Tuning an antibody Fv against a TfoX/Sxy family protein

The binder covers a patch of strands and loops on a TfoX/Sxy family protein from Rhodobacterales, where charged and polar side chains lie among methionines and aromatic rings. The sequence shown may be one domain of that protein.

Target sequence: MSLSDGDIAFAVDLFADLGALTTRKMFGGMCLYHDGTVFALQSSDGRLYLKTKDPIGLFDSQTDQFHNMPYYAVPEDLLDDPDAACAAARTALMALA

Starting Fv: VH: QVQLQQSRAELARPGASVKMSCKASGYTDTYHEIQWVKQRPGQALEWIGYIFPELDITKNNQKFKDKATLTADKSSSTAYMQLSSLTSDDSAVYYCARVYDIRFYWGQGTTLTVSS VL: DIVLTQSPAILSVTPGDSVSLSCRASQSVEKMLHWYQQRSHESPRLLITYATKLNSGIPSRFSGNGSGTDFTLNINSVETEDFGMYFCQQLIDDEITFGGGTKLEIK

Folding the sequences together gives this model.
């Protein structure tokens, strides 16, 4: 599996309202940074994860963990809702600060 | 704080192999990517590759594909680099670095001397 | 490979001078660029992350600017401990590269 241009564009567009986005090829996929702080991962199959130690607090559910790393799958209802996705990302970023 | 302890200096003959270690300690958290870098005396840093043991992923600079083999032992938080078919061009200081967020945390380096 | 070209190769200054070191990338690295200091026989010391962010414990006389392909490390009022080698490093993807370095030496 390799990340398509369409997958990358979807991820960038989903989080565009955060501003200051940078991508970096990592983990066989891609990581997203806001102002130099990593907050999200897109795996090679296109699936999106947010960096958090508390997925239940962030998403109101225990979503799939990316391996044993502190990245948890973005719920499908957020993938269709950029405002909600960005709100979750902002919460995750604040907890990382 | 992350601490990286690299193995002691090595002296080797041409044609031999050596295996260096890089042990992470100083906090209880996850073992992420370990980068390996070469620096010959008076020269710039040169990327060798990385290993990501949690994902069973390695990647080498193409220049080092047949020279360096990267492995790890997750239970001991130790990464290894084996250099094969040594020549005098392999005489250098070799650094490991752990990447956390975007920051690199460097080991103290292992000096390899290959002498005829 | 993304090539990082540093200039000048050698910069001779008197303590108290202010200097700028250049790093140019062969293609955009956005802001995924770090600056390091390295003294003889020592590990690299991280100065600036993400092109502009001062690393913890680094004196405020160091600063970085730039994005894309052109980057600058500034040292305001050079002190005697600042002499040594300076490298840039890009990490926009998983194949990192380093600049050739600038040697900052006493005039």
């Amino acid at each position: 599996m390799s990340l398509s241009d369409g997958d990358i564009a979807f991820a960038v567009d989903l989080f565009a309202d955060l501003g200051a986005l940078t991508t970096r090829k990592m983990f066989g996929g891609m990581c997203l940074y806001h102002d130099g702080t990593v907050f999200a991962l897109q795996s090679s199959d296109g699936r999106l994860y947010l960096k958090t130690k508390d997925p239940i607090g962030l998403f109101d559910s225990q979503t799939d963990q990316f391996h044993n790393m502190p990245y948890y799958a973005v719920p499908e209802d957020l993938l269709d809702d950029p405002d909600a996705a960005c709100a979750a990302a902002r919460t995750a970023l604040m907890a990382l600060a | 704080q992350v601490q990286l302890q690299q193995s002691r200096a090595e002296l080797a003959r041409p044609g031999a192999s050596v295996k260096m270690s890089c042990k992470a300690s100083g906090y209880t958290d996850t073992y992420h990517e370990i980068q390996w870098v070469k620096q010959r005396p008076g020269q710039a840093l040169e990327w060798i590759g990385y290993i990501f043991p949690e994902l069973d992923i390695t990647k080498n600079n193409q220049k080092f594909k047949d020279k360096a083999t990267l492995t790890a032992d997750k239970s001991s938080s130790t990464a290894y680099m084996q250099l094969s078919s040594l020549t005098s061009d392999d005489s250098a200081v070799y650094y490991c670095a752990r990447v956390y967020d975007i920051r690199f945390y460097w080991g103290q380096g292992t000096t390899l001397t290959v002498s005829s | 490979d993304i090539v990082l070209t540093q200039s000048p190769a050698i910069l001779s200054v008197t303590p108290g001078d202010s200097v700028s070191l250049s790093c140019r990338a062969s293609q955009s690295v956005e802001k995924m660029l770090h600056w390091y200091q390295q003294r003889s026989h020592e590990s690299p010391r991280l100065l600036i992350t993400y092109a502009t962010k001062l690393n913890s414990g680094i004196p405020s006389r160091f600063s970085g600017n730039g994005s894309g392909t052109d980057f600058t490390l500034n040292i305001n009022s050079v002190e005697t401990e600042d002499f040594g080698m300076y490298f840039c490093q890009q990490l926009i993807d998983d194949e990192i590269t380093f600049g050739g370095g600038t040697k900052l030496e006493i005039k």

All structures and outcomes here are model predictions, and none comes from an experiment. Binder residues are marked HC (heavy chain) or LC (light chain) and numbered sequentially along each chain, not by an antibody scheme. Each mutant is built from and compared with the parent sequence, the best design so far.

Q: What does HC H32Y with LC I92L do?

A: The pair is predicted to be tolerated, ranking about the same, and is not kept. In CDR-H1, neither histidine nor tyrosine holds a steady target contact. In CDR-L3, isoleucine grazes target T22 through K25, while leucine grazes only T23 through K25. Nearby, LC D94 loses its backbone hydrogen bond with target K25.

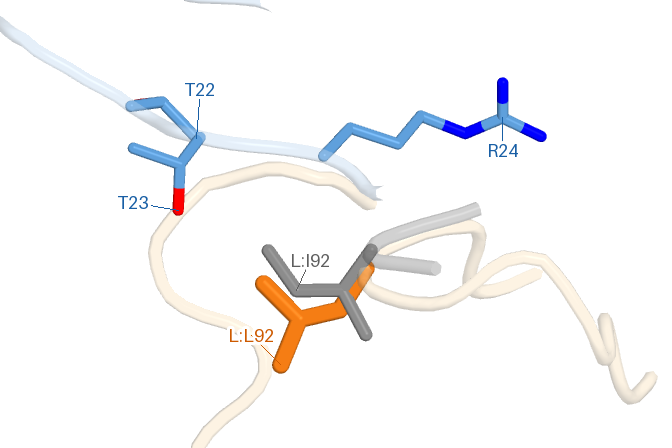
LC I92L beside target T22, T23 and R24, with the old side chain gray, the new one orange and target residues blue. Throughout, dashed lines are the polar contacts of just the one model drawn; some don't hold up in repeat predictions, and the text doesn't count them.

Q: How does LC Y50F/I96T fare?

A: It ranks far worse and is dropped. LC Y50, in CDR-L2, hydrogen-bonds to target T22 and rests against D35 and G36, while LC I96 brushes target R24. Phenylalanine lacks the hydroxyl for that bond, but the mutant cannot be placed reliably on the target, and either mutation could be responsible.

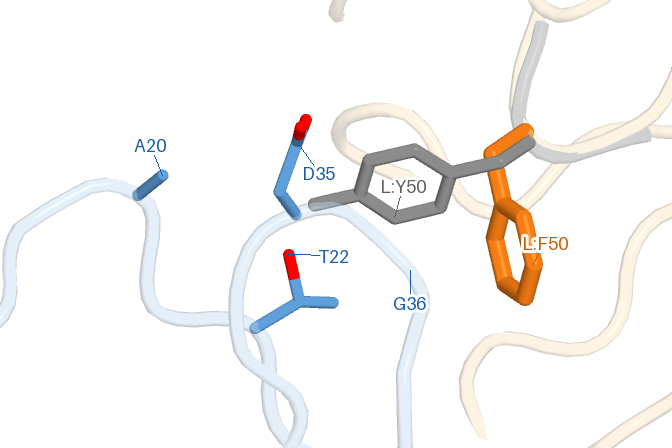
LC Y50F overlaid on the parent pose, near target T22, D35 and G36.

Q: What about HC D101G with LC L91K/D94E?

A: This is predicted to be severely damaging, so the parent sequence stays. HC D101 in CDR-H3 hydrogen-bonds to the backbone of target V38, and the backbones of LC L91 and LC D94 bond to target R24 and K25, respectively. The mutant has no dependable pose. Glycine removes a bonding side chain and lysine brings positive charge near target R24, both plausible costs.

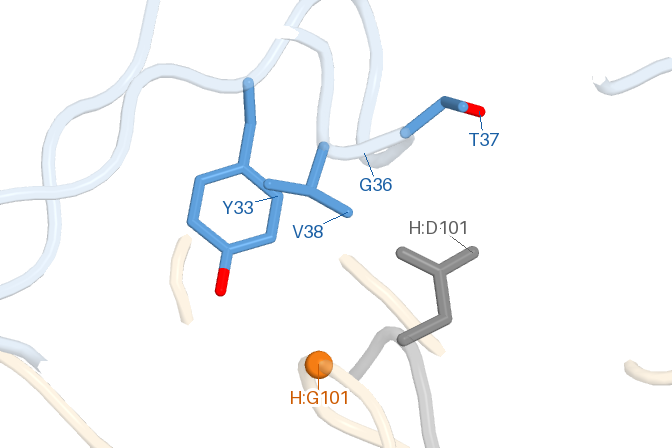
HC D101G overlaid on the parent pose, near target Y33, G36, T37 and V38.

Q: What follows from HC V99L with LC N55Q/I92L?

A: The mutant ranks better and becomes the parent sequence. In CDR-H3, the longer leucine reaches target M26, where valine had no steady contact. LC position 55 stays out of contact, and LC L92 skims target T23 and R24. The LC D93 backbone gains a hydrogen bond to target R24, while LC D94 loses its bond to K25, and HC L55 and LC M32 come away from target F66 and Y33. Hydrophobic contact with M26 may explain the gain, though no mutation is isolated.

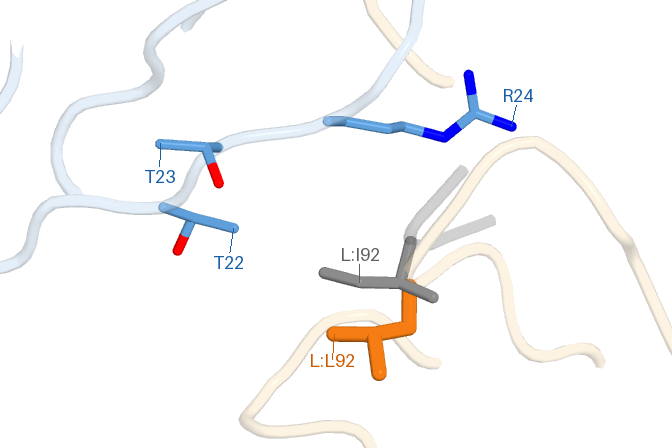
LC I92L beside target T22, T23 and R24.

Q: Where does HC H32Y with LC D94A rank?

A: It ranks better, and both mutations are carried forward. The tyrosine now grazes target F27. Alanine only brushes target R24 and K25, where aspartate lay against K25. Elsewhere, HC D101 gains a backbone hydrogen bond to target Y33 and contact with V38, and LC E30 bonds to target T22, although the LC D93 bond disappears. The benefit may lie in this wider resettling.

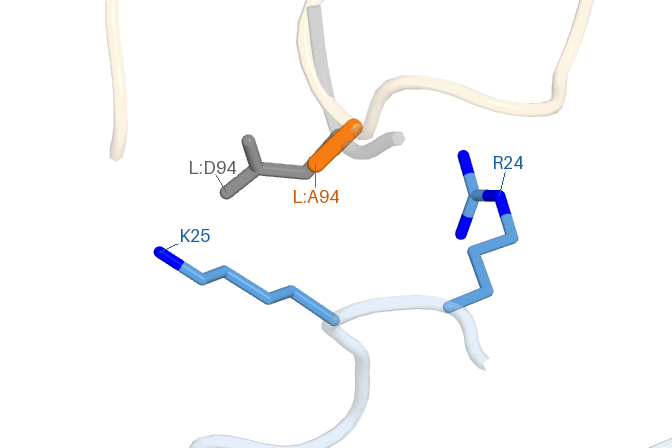
LC D94A beside target R24 and K25.

Q: What happens with HC I102H and LC Y50Q?

A: The pair ranks far worse and is discarded. In the parent sequence, HC I102 in CDR-H3 sits against target Y33, and the LC Y50 ring covers target D35 and G36. More polar replacements may suit this packing poorly, but no reliable pose emerges to show it.

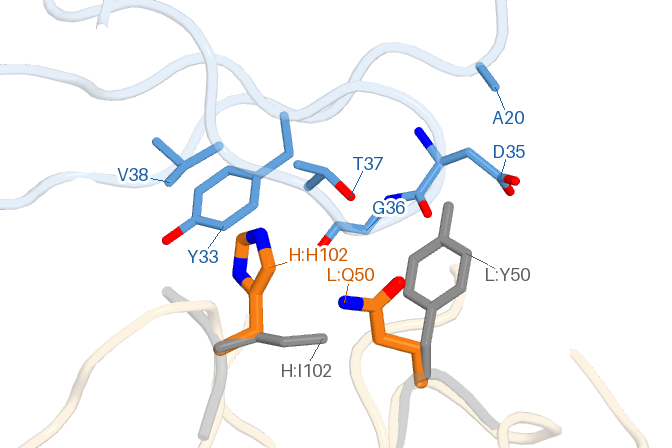
HC I102H and LC Y50Q overlaid on the parent pose, near target Y33, D35 and G36.

Q: What does HC L99F do alone?

A: It is predicted to be strongly damaging, and leucine stays. Phenylalanine keeps the contact with target M26 and adds R24, but HC D101 loses its packing against target V38. The ring may be too bulky for CDR-H3 to sit as before.

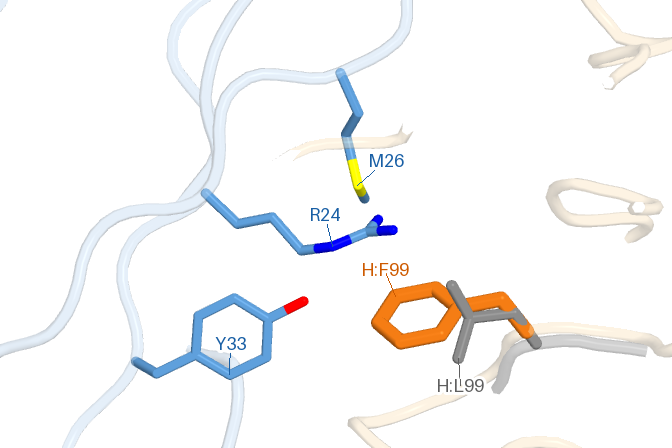
HC L99F beside target R24, M26 and Y33.

Q: How does HC Y31N/L55V compare?

A: It ranks worse and is not kept. The CDR-H1 tyrosine lies against target M69 and P70, whereas asparagine hardly reaches M69. In CDR-H2, valine retains target H67 and adds F66. Losing the aromatic surface may outweigh the gains, which include a salt bridge between LC K53 and target D35, but the two mutations are not separated.

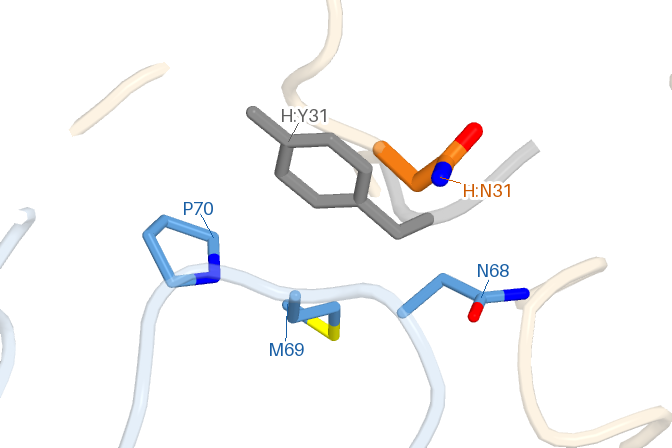
HC Y31N beside target N68, M69 and P70.

Q: What is the effect of HC Y100D?

A: It is predicted to be advantageous and joins the parent sequence. Neither residue at this CDR-H3 position touches the target steadily, so direct contacts do not explain the result. HC E54 gains hydrogen bonds to the backbone and side chain of target N68, suggesting an indirect effect.

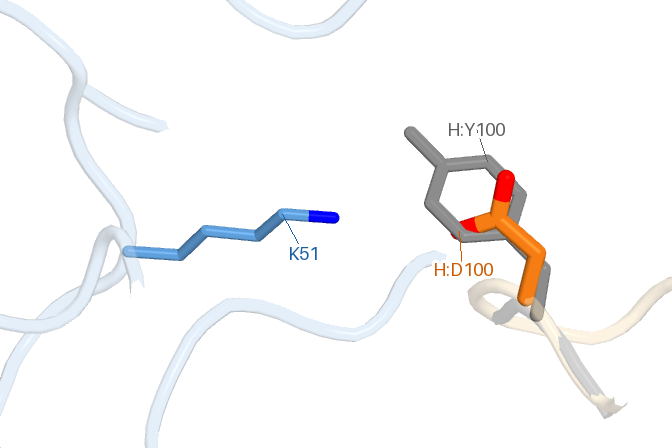
HC Y100D shown with target K51.

Q: And HC Y50M?

A: This mutant ranks far worse and is dropped. Methionine in CDR-H2 meets target F27, where tyrosine had no steady contact. Other contacts form along target K25 through F27, but LC L91 loses its backbone hydrogen bond to target R24. The tyrosine may help hold the binding loops in position.

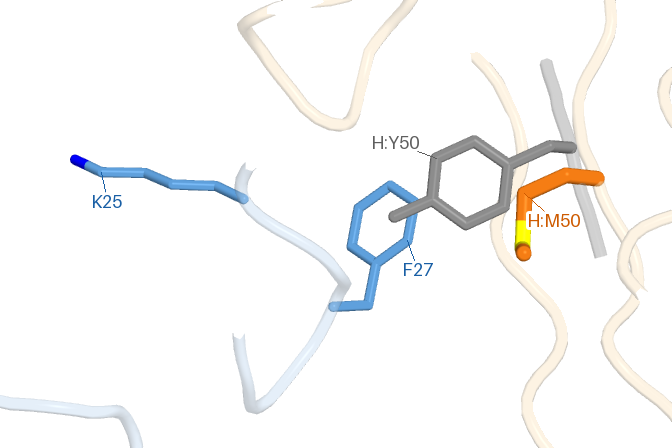
HC Y50M beside target K25 and F27.

Q: What comes of HC Y31V/E54Q/I57T?

A: The combination is predicted to be highly damaging, leaving the parent sequence unchanged. HC E54 lies against target H67 and N68 and hydrogen-bonds to N68, and glutamine keeps none of this. Threonine loses a faint touch on target G28. Valine meets target F27, while HC Y31 has no steady contact in this parent. Losing the N68 bonds is a likely but unproven cause.

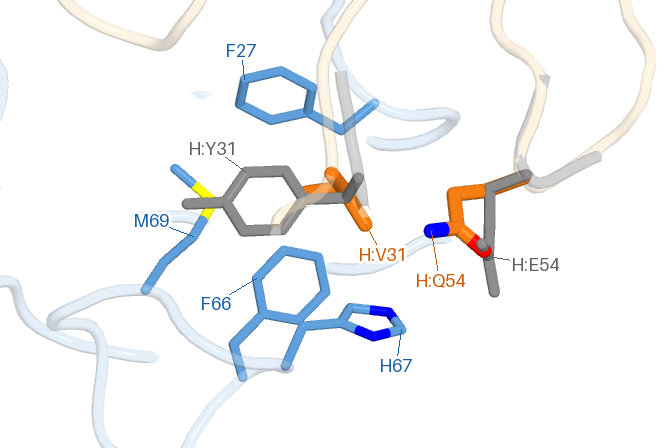
HC Y31V/E54Q near target F27, F66, H67 and M69, with the parent overlaid on the mutant pose.

Q: How does HC E33I/L99P with LC Y50N fare?

A: It ranks far worse and is set aside. In the parent sequence, HC E33 in CDR-H1 touches target F27 and bonds to its backbone, HC L99 meets target M26, and LC Y50 covers target D35 and G36. Isoleucine cannot make that bond, proline constrains the loop and asparagine has no ring. Without a trustworthy pose, any of these could be the cause.

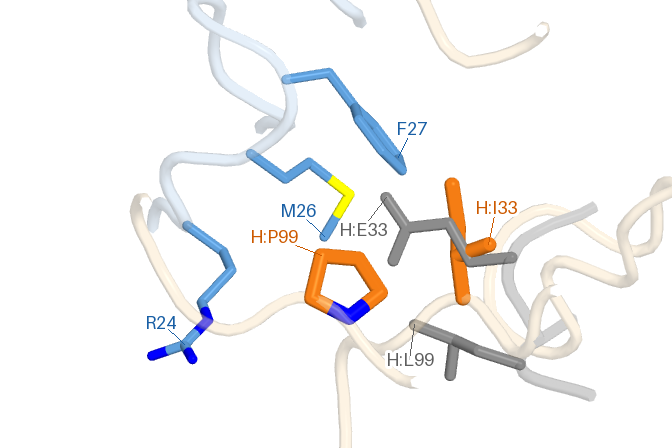
HC E33I/L99P beside target R24, M26 and F27.

Q: What about HC L55V with LC E30D/Y50W?

A: These mutations are predicted to be very damaging together, and none is kept. Valine still meets target H67, but the shorter aspartate in CDR-L1 loses the hydrogen bond to target T22. Tryptophan lies against target T22 and Y33 instead of D35 and G36. HC D101 trades its bond to target V38 for interactions with K51 and Y71, and HC I102 leaves target G36. Changes in side-chain size seem to rearrange the interface.

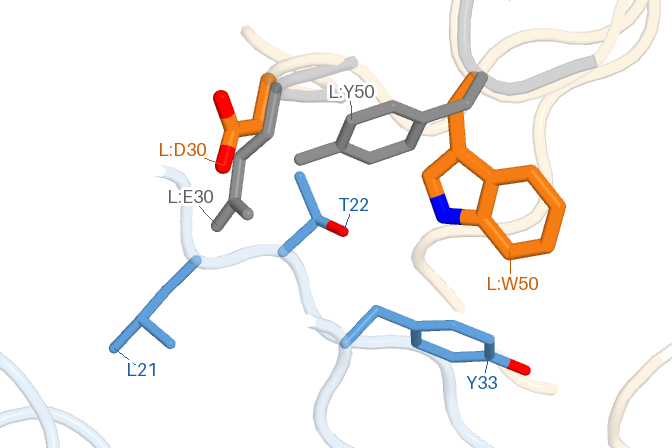
LC E30D/Y50W near target L21, T22 and Y33, with the parent overlaid on the mutant pose.

Q: What does HC E33V with LC I96E do?

A: It ranks far worse, so the parent sequence stands. Valine cannot reproduce the glutamate's hydrogen bond to the target F27 backbone, and LC I96E puts a charge where isoleucine lightly touched target R24. No convincing pose forms, so the contribution of each is unclear.

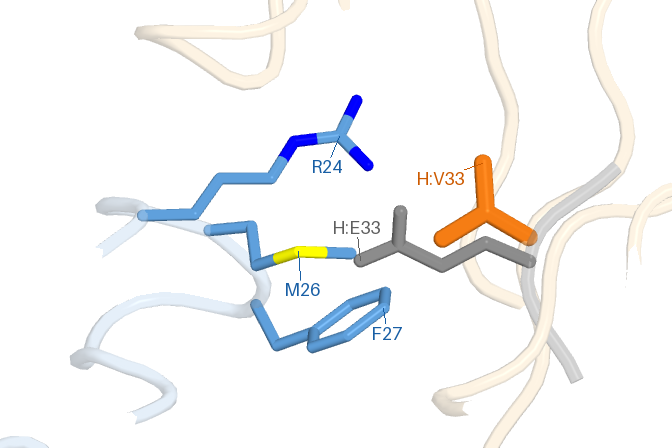
HC E33V beside target R24, M26 and F27.

Q: How does HC I102L compare?

A: It is predicted to be severely damaging, and isoleucine stays. Both isomers contact target Y33 and G36, yet with leucine HC D101 loses its backbone bond to target Y33 and HC E54 loses its bonds to target N68. The position of the branch may set how the whole Fv sits.

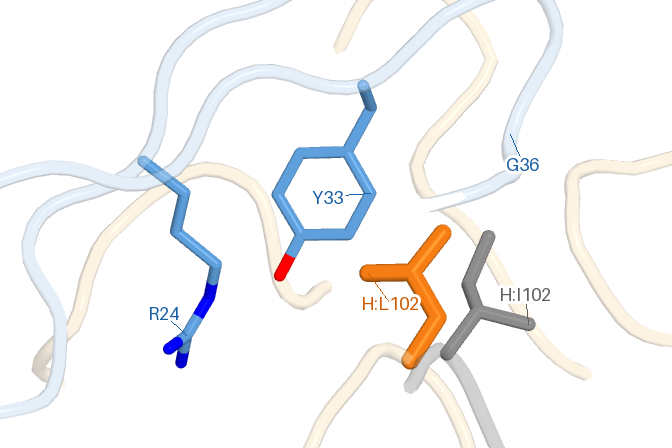
HC I102L beside target R24, Y33 and G36.

The best design overall carries HC H32Y/V99L/Y100D and LC N55Q/I92L/D94A. It ranks far better than the start, and its interface is predicted with confidence.

Final Fv: VH: QVQLQQSRAELARPGASVKMSCKASGYTDTYYEIQWVKQRPGQALEWIGYIFPELDITKNNQKFKDKATLTADKSSSTAYMQLSSLTSDDSAVYYCARLDDIRFYWGQGTTLTVSS VL: DIVLTQSPAILSVTPGDSVSLSCRASQSVEKMLHWYQQRSHESPRLLITYATKLQSGIPSRFSGNGSGTDFTLNINSVETEDFGMYFCQQLLDAEITFGGGTKLEIK

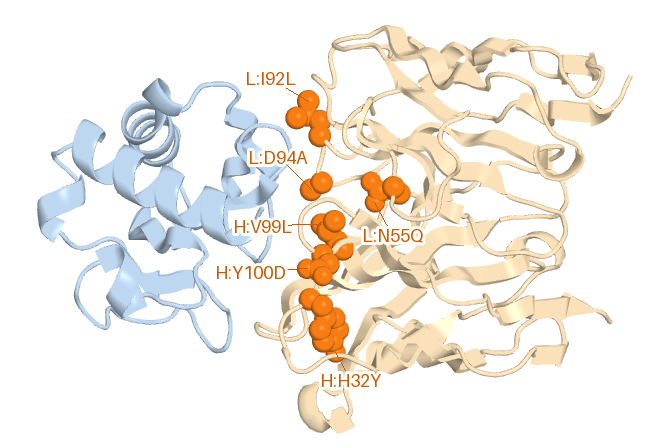
The final complex, with the target pale blue, the binder pale orange and side chains that differ from the start as orange spheres.

Against this target, the predictions favor closely fitted aliphatic side chains in CDR-H3: HC L99 on target M26, and HC I102 on target Y33 and G36. Around them, HC F52 covers target F27 and M69, HC L55 meets target H67, LC M32 meets target T22 and Y33, and LC Y50 covers target D35 and G36. Acidic side chains supply hydrogen bonds, from HC E33, HC E54, HC D101 and LC E30 to target F27, N68, V38 and T22, respectively. LC K53 and the LC L91 backbone add bonds to target D35 and R24.

The predictions also favor aspartate over tyrosine at HC position 100 and tyrosine over methionine at HC position 50, though neither favored residue makes steady contact. They argue against phenylalanine at HC position 99 and leucine at HC position 102. Every mutant replacing LC Y50 or HC E33 ranks far worse, although always with other mutations present. Extra contacts are no guarantee of a better rank when they displace existing ones.